Researcher: The target is small ribosomal subunit protein bS6 from Elusimicrobiaceae: MRTYESVLIVKPQLSDGEVGEFVTKAKELITKNGGEVISEEKLGRRKFTHEVNHVRDGFYLYLKFKAEPKFVKVFEDALKLNEKVLRSMTMVAVEVKVKPAPVVAK

The starting antibody Fv, numbered sequentially along each chain, is: VH: QVQLVQSGAEVKKPGASVKVSCKASGYTDTDYNINWVRQAPGQGLEWIGWIRFDSGRTKYNEKFKGRVTMTRDTSISTAYMELSRLRSDDTAVYYCATPANELSLYFEYWGQGTLVTVSS VL: DIQMTQSPSSLSASVGDRVTITCKASQNINVNLAWFQQKPGKAPKALIYSASNLESGVPSRFSGSGSGTDFTLTISSLQPEDFATYYCQQISDYSRTFGQGTKLEIK

Structure prediction before any mutation:
């Protein structure tokens, strides 16, 4: 099991309800494959006035989940074949290690 | 629970057309693909194509290009597959099949099958 | 189109035997493969999805493995009700091609 972060860009024409249903289906795909959803965030619609760095208009979604590494390809392939998904990117989550401060007692 | 119920058996002559229906029930939305698969007697499964129920968009197996048309009627939750210019080797059981939802890719639900017999 | 080749095309085995069926894809399909069981006169039934994930209600004696181009369905201890034809299906692209099937007969 490893922790992954995924950013999805879906069609901006989807209603808020349709986005919610899509997120539910994505979470179900994760859990059906033995994964665990940690968090989700609807980052919102993005619209750009001119093209810089090839950024896309769309509804941006964030998912953080634990899964077996083999699931990443299952997830990305399902998203690629779905007409609502304009782009997806899944990465291993960056772990930030925080060491406890030394405690001095007298 | 999703159920797919197909129209009854058909007997056709070579050169005719057949239209098979597949009524879906138990779905909570319309965001799914209805796939069509056939099986000739004693043979394996052959994918024909799919229709996306919400948009009506289709994708056809190249083998059937020009002879197959898939449609749907959202008001009665029914998909159709029409095969034209029938030949004797089109004799098969025709199945409709679908994933559980739009992010599931394998066929969890199947109709009961429709036997189409093409003979002179 | 992605071609799926199953082997063997048929086999005979006894109750209790370990049975292995293989499926080979003409190109890399990652783990985008499903296995189906079909009994005579019935529609196919899903057994395995994503190469190794067991469908709900399927007995644990069924297992799947593989990635890339080579995949295996295993029945660890064959039961009388496992007498059927088995198909693999690639789900890596829109074309959804099937293997030609493997008929499992009980001796």
């Amino acid at each position: 099991m490893r922790t992954y972060e995924s950013v999805l860009i879906v069609k901006p024409q989807l209603s808020d309800g349709e986005v919610g249903e899509f997120v539910t289906k994505a979470k179900e795909l994760i859990t059906k494959n033995g994964g665990e959803v940690i968090s989700e965030e609807k980052l919102g619609r993005r619209k750009f006035t001119h093209e810089v760095n090839h950024v896309r208009d769309g509804f941006y979604l964030y998912l953080k989940f634990k899964a077996e590494p083999k699931f990443v390809k299952v997830f990305e392939d399902a998203l690629k074949l779905n007409e609502k998904v304009l782009r997806s990117m899944t990465m291993v989550a960056v772990e930030v290690k925080v060491k406890p401060a030394p405690v001095v007692a007298k | 629970q999703v159920q797919l119920v197909q129209s009854g058996a058909e007997v056709k002559k070579p050169g005719a057309s057949v239209k098979v229906s597949c009524k879906a029930s138990g779905y909570t939305d319309t965001d799914y693909n209805i796939n069509w698969v056939r099986q000739a007697p004693g043979q394996g499964l052959e994918w024909i194509g799919w229709i996306r129920f919400d948009s009506g968009r289709t994708k056809y197996n190249e083998k059937f290009k020009g002879r197959v048309t898939m449609t749907r009627d959202t008001s009665i939750s029914t998909a159709y597959m029409e095969l034209s210019r029938l030949r004797s080797d089109d004799t098969a059981v025709y199945y409709c099949a679908t994933p559980a939802n739009e992010l599931s890719l394998y066929f969890e639900y199947w109709g009961q099958g429709t036997l189409v017999t093409v003979s002179s | 189109d992605i071609q799926m080749t199953q082997s063997p095309s048929s086999l005979s085995a006894s109750v209790g035997d370990r049975v292995t069926i293989t499926c080979k894809a003409s190109q890399n399909i990652n783990v985008n493969l499903a296995w189906f069981q079909q009994k005579p006169g019935k529609a196919p039934k899903a057994l395995i999805y994503s190469a190794s994930n067991l469908e709900s209600g399927v007995p644990s004696r069924f297992s799947g493995s593989g990635s890339g181009t080579d995949f295996t369905l295993t029945i660890s201890s064959l039961q009388p009700e496992d007498f059927a034809t088995y198909y693999c299906q690639q789900i890596s692209d829109y074309s959804r091609t099937f293997g030609q099937g493997t008929k499992l007969e009980i001796k």

Modeller: All structures and outcomes here are computed rather than measured, with each mutation's effect inferred from how a structure prediction model rates the interface.

Researcher: What happens with heavy Y106N and light Y94K?

Modeller: The pair comes out behind the starting design in the prediction. Heavy Y106 hydrogen-bonds to target K32, whereas the shorter asparagine finds no lasting partner. Light K94 still rests against target L81 but loses the tyrosine's hydrogen bond to that backbone. Either loss could matter.

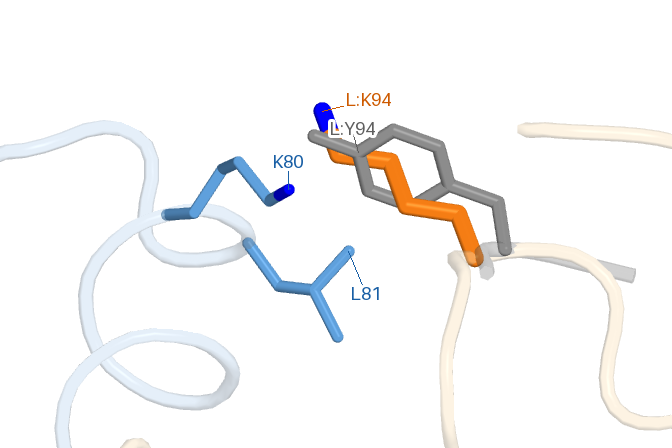
Light Y94K beside target K80 and L81, with the old side chain gray, the new one orange and target residues blue. Each close-up shows one of several predicted models, with close polar atoms joined by dashes; the text counts only contacts that most of the models share.

Researcher: And heavy L103F with light D93W?

Modeller: That falls far behind the start. Heavy L103 nestles among target F22, K25, A26, L79 and N82, while light D93 only grazes target L81. The variant has no reliable placement, so crowding by the larger rings is just a possibility.

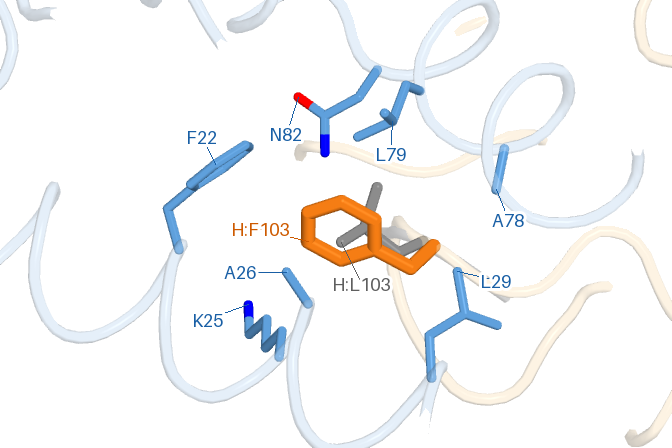
Heavy L103F among target F22, K25, A26 and L79.

Researcher: What about heavy L103K, heavy S104W and light N32H?

Modeller: The prediction puts them far behind, with no trustworthy pose. Lysine brings charge to the leucine's largely nonpolar site, tryptophan adds bulk where serine skims target K32, and histidine replaces an asparagine hydrogen-bonded to target D77. Their effects cannot be separated.

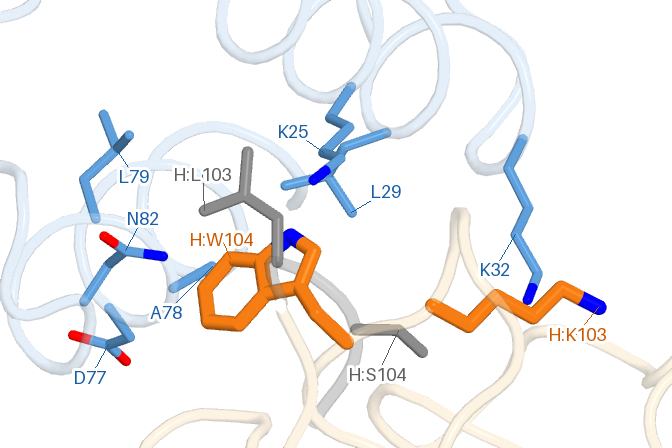
Heavy L103K and S104W overlaid on the earlier design's pose, near target K25, L29, K32 and L79.

Researcher: How do light E55A and S92D fare?

Modeller: They come out far behind. Light E55's faint contact with target K32 disappears, and light position 92 only brushes target L81 either way. Elsewhere, heavy L105 loses its packing against target L81, and light Y49 against target K32. The altered charges may shift the fit indirectly.

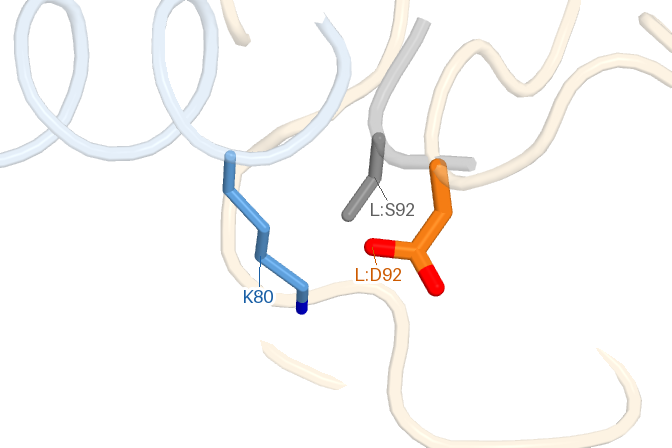
Light S92D near target K80.

Researcher: What does heavy R57Q with heavy L103Y do?

Modeller: It lands far behind the start, and the model cannot settle on an arrangement. Glutamine cannot keep the arginine's salt bridge to target E83, and tyrosine may fit the leucine's site poorly.

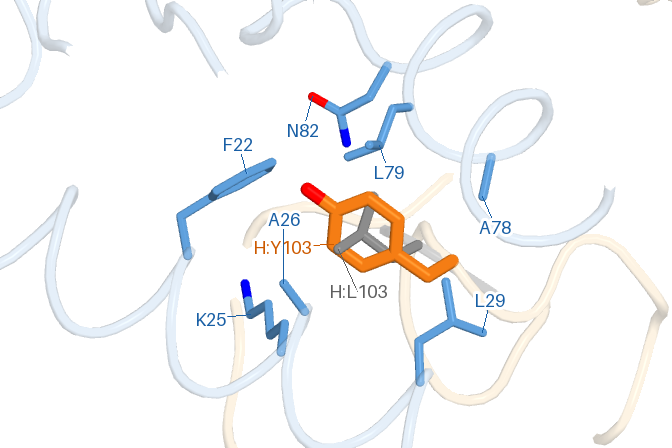
Heavy L103Y overlaid on the earlier design's pose, among target F22, K25, A26 and L79.

Researcher: Suppose heavy D31S and L103F are combined with light N30F?

Modeller: This trial also comes out far behind. Heavy S31 hydrogen-bonds to target K84, replacing salt bridges to target K25 and K84. Heavy F103 occupies much the same patch as leucine, gaining target L29 but losing N82. Light F30 lies against target K73, as asparagine did. Phenylalanine can therefore be accommodated, though its altered fit or the lost salt bridges may be costly.

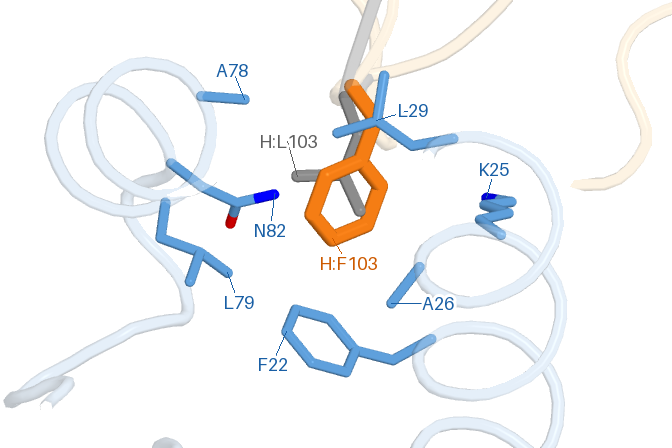
Heavy L103F with target F22, K25, L29 and N82.

Researcher: What about heavy D29L and light S52R?

Modeller: They come out behind, so the start remains the running best. Heavy D29L removes a possible repulsion from target E21, but also a salt bridge to target K25. Light S52R exchanges a hydrogen bond to target K70 for a salt bridge to target E68, while light N32 loses packing against target D77. The new charge pair apparently does not compensate.

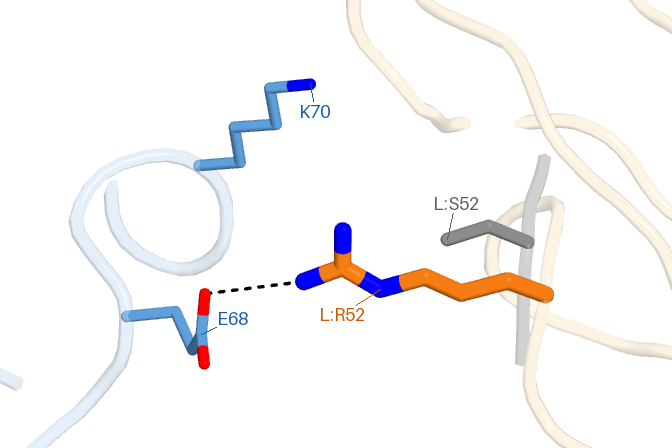
Light S52R beside target E68 and K70.

Researcher: And heavy T30N with light V31I?

Modeller: That pair comes out ahead in the prediction and becomes the running best. Light V31 scarcely reaches target K70 and V74, whereas isoleucine, one carbon larger, settles against V74. Heavy position 30 has no stable target contact before or after. Better hydrophobic packing is the likelier explanation, although neither mutation is tested alone.

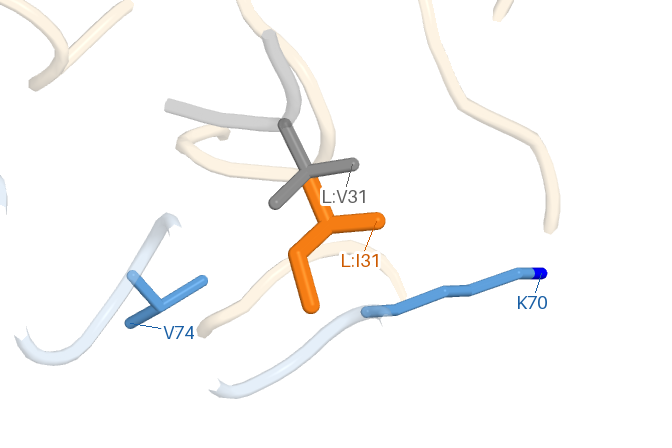
Light V31I beside target K70 and V74.

Researcher: On that design, what do heavy S104P and light S50D do?

Modeller: They drop it far behind the running best, without a dependable pose. Heavy S104 lightly touches target K32, and proline could distort its CDR-H3 loop. Light S50 hydrogen-bonds to target N33, where a charged aspartate may be unsuitable.

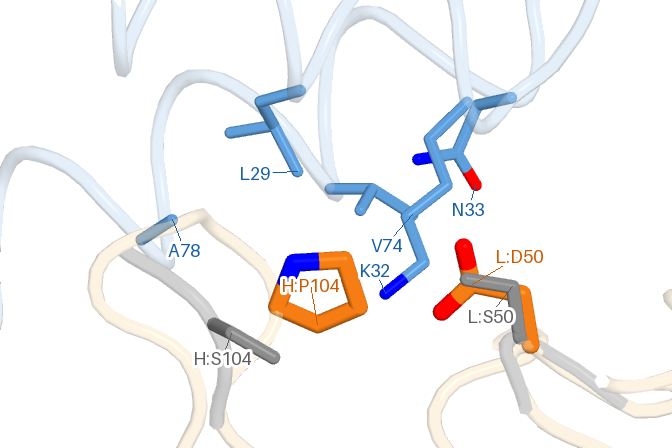
Light S50D and heavy S104P overlaid on the earlier design's pose, near target L29, K32 and N33.

Researcher: How about heavy S55H and L103Y?

Modeller: Far behind again, and the complex is too uncertain to interpret. Heavy S55 has no persistent target contact, while heavy L103 sits against target F22, K25, A26 and N82. Phenylalanine, lysine and tyrosine there all accompany large setbacks, suggesting a preference for leucine's size and shape, though each comes with other mutations.

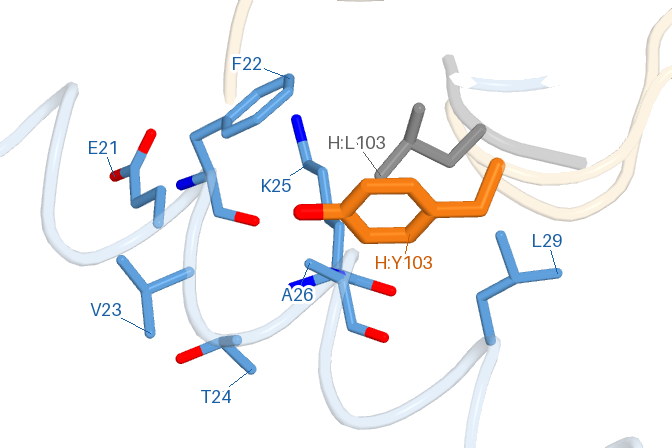
Heavy L103Y overlaid on the earlier design's pose, beside target F22, K25 and A26.

Researcher: What follows from light N30G, N53L and I91T?

Modeller: Together they come out ahead, and all are carried forward. Light G30 gives up most contact with target K73, light L53 replaces a hydrogen bond to target N33 with packing, and light T91 loses a marginal contact with target L81. Meanwhile, light N32 gains packing against target V74, light S67 meets target K70, and light S92 hydrogen-bonds to target D77. The smaller side chains may let the light chain seat better along this helix.

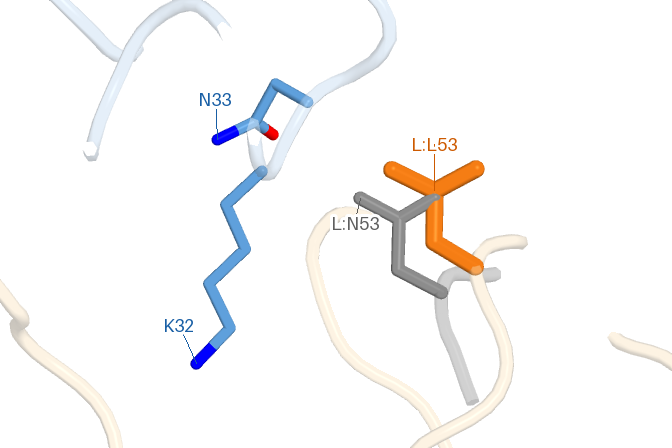
Light N53L beside target K32 and N33.

Researcher: And heavy D31E with heavy R52Q?

Modeller: They come out about level with the running best and are not kept. Heavy E31 retains the salt bridge to target K84 and packs against it, but loses the bridge to target K25 and approaches the similarly charged target E18. Heavy Q52 gives up arginine's packing and salt bridge with target E83. The contacts do not explain why this costs so little.

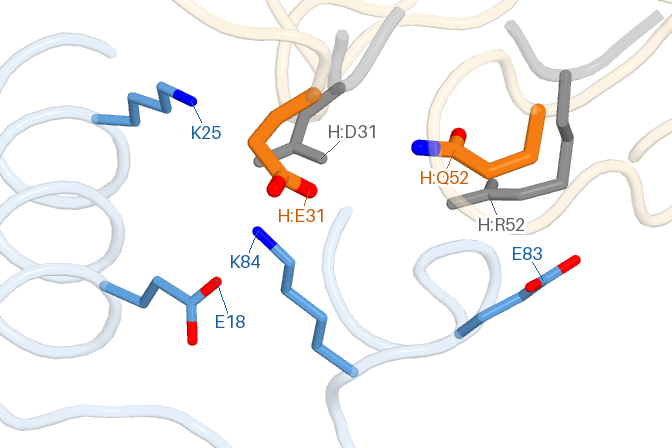
Heavy D31E and R52Q with target E18, K25, E83 and K84.

Researcher: What happens with light N32W and R96K?

Modeller: The variant ends up far behind, with no credible placement. Light N32 fits against target V74 and hydrogen-bonds to D77, while light R96 only skims target L81. Tryptophan's bulk against the helix is the more plausible cause.

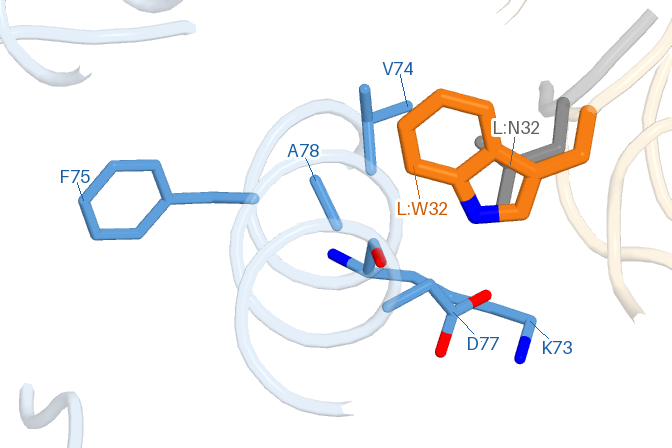
Light N32W overlaid on the earlier design's pose, near target K73, V74 and D77.

Researcher: How do heavy E102N and light Y49Q compare?

Modeller: The prediction places them behind. Heavy E102 lies against target F22, forms salt bridges with K25 and K84, and hydrogen-bonds to N82. The shorter, neutral asparagine merely brushes target N82. Light Q49 still leans on target K32 but loses the hydrogen bond to its backbone, and heavy Y106 loses packing there. A new hydrogen bond from heavy N101 to target E28 appears insufficient to offset this.

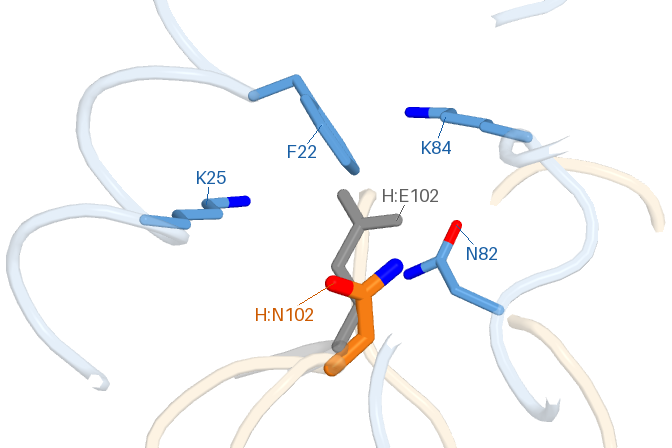
Heavy E102N among target F22, K25, N82 and K84.

Researcher: What about heavy P99G and light D93S?

Modeller: This trial comes out ahead and becomes the running best. Heavy position 99 still makes no lasting target contact, and light position 93 still grazes target L81. Elsewhere, heavy S55 gains a hydrogen bond to target E83, heavy D54 comes close to that same acid, and heavy E102 loses its backbone hydrogen bond to target N82. Glycine may relax CDR-H3, but these mixed changes give no clear explanation.

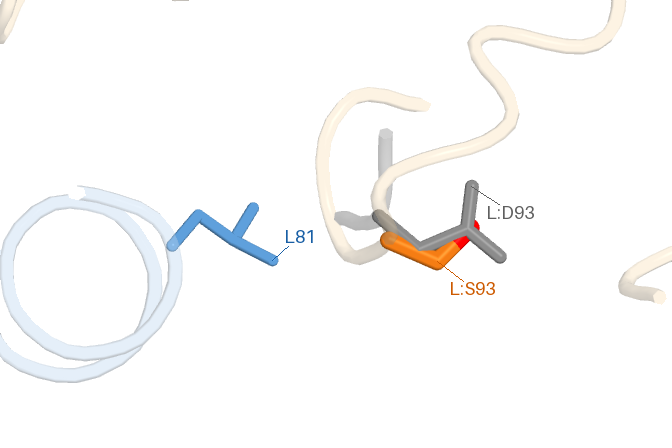
Light D93S beside target L81.

Researcher: Which design is best overall?

Modeller: The one carrying heavy T30N and P99G with light N30G, V31I, N53L, I91T and D93S. It comes out far ahead of the start, with a confidently predicted interface.

Its sequence is: VH: QVQLVQSGAEVKKPGASVKVSCKASGYTDNDYNINWVRQAPGQGLEWIGWIRFDSGRTKYNEKFKGRVTMTRDTSISTAYMELSRLRSDDTAVYYCATGANELSLYFEYWGQGTLVTVSS VL: DIQMTQSPSSLSASVGDRVTITCKASQNIGINLAWFQQKPGKAPKALIYSASLLESGVPSRFSGSGSGTDFTLTISSLQPEDFATYYCQQTSSYSRTFGQGTKLEIK

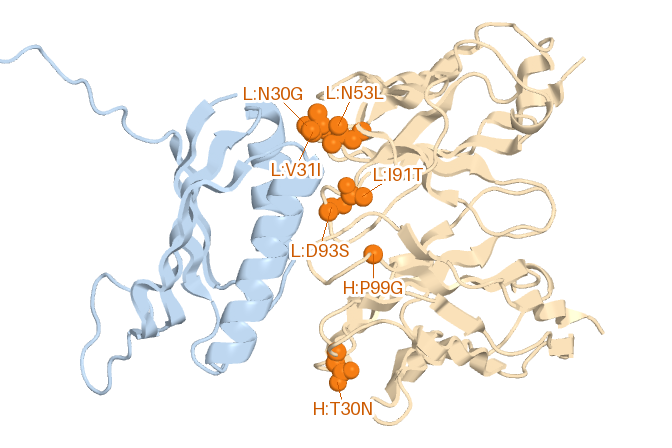
The final complex, with the target pale blue, the binder pale orange and side chains that differ from the start as orange spheres.

Researcher: What does this target want from a binder?

Modeller: With mutations always grouped, individual preferences are inferences. The predictions favor leucine at heavy 103 against target F22, K25 and A26, and glutamate at heavy 102 between target K25 and K84, supported by acids at heavy 29 and 31. They favor tyrosines at heavy 106 and light 49 around target K32, and at light 94 against target L81. Aliphatic side chains suit light 31 and 53, against target V74 and N33 respectively. Small, neutral hydrogen-bonding residues suit light 32 and 92 beside target D77, and light 50 beside target N33.

The predictions argue against aromatics or lysine at heavy 103, tryptophan or proline at heavy 104, rings at light 32, and aspartate at light 50 or 92.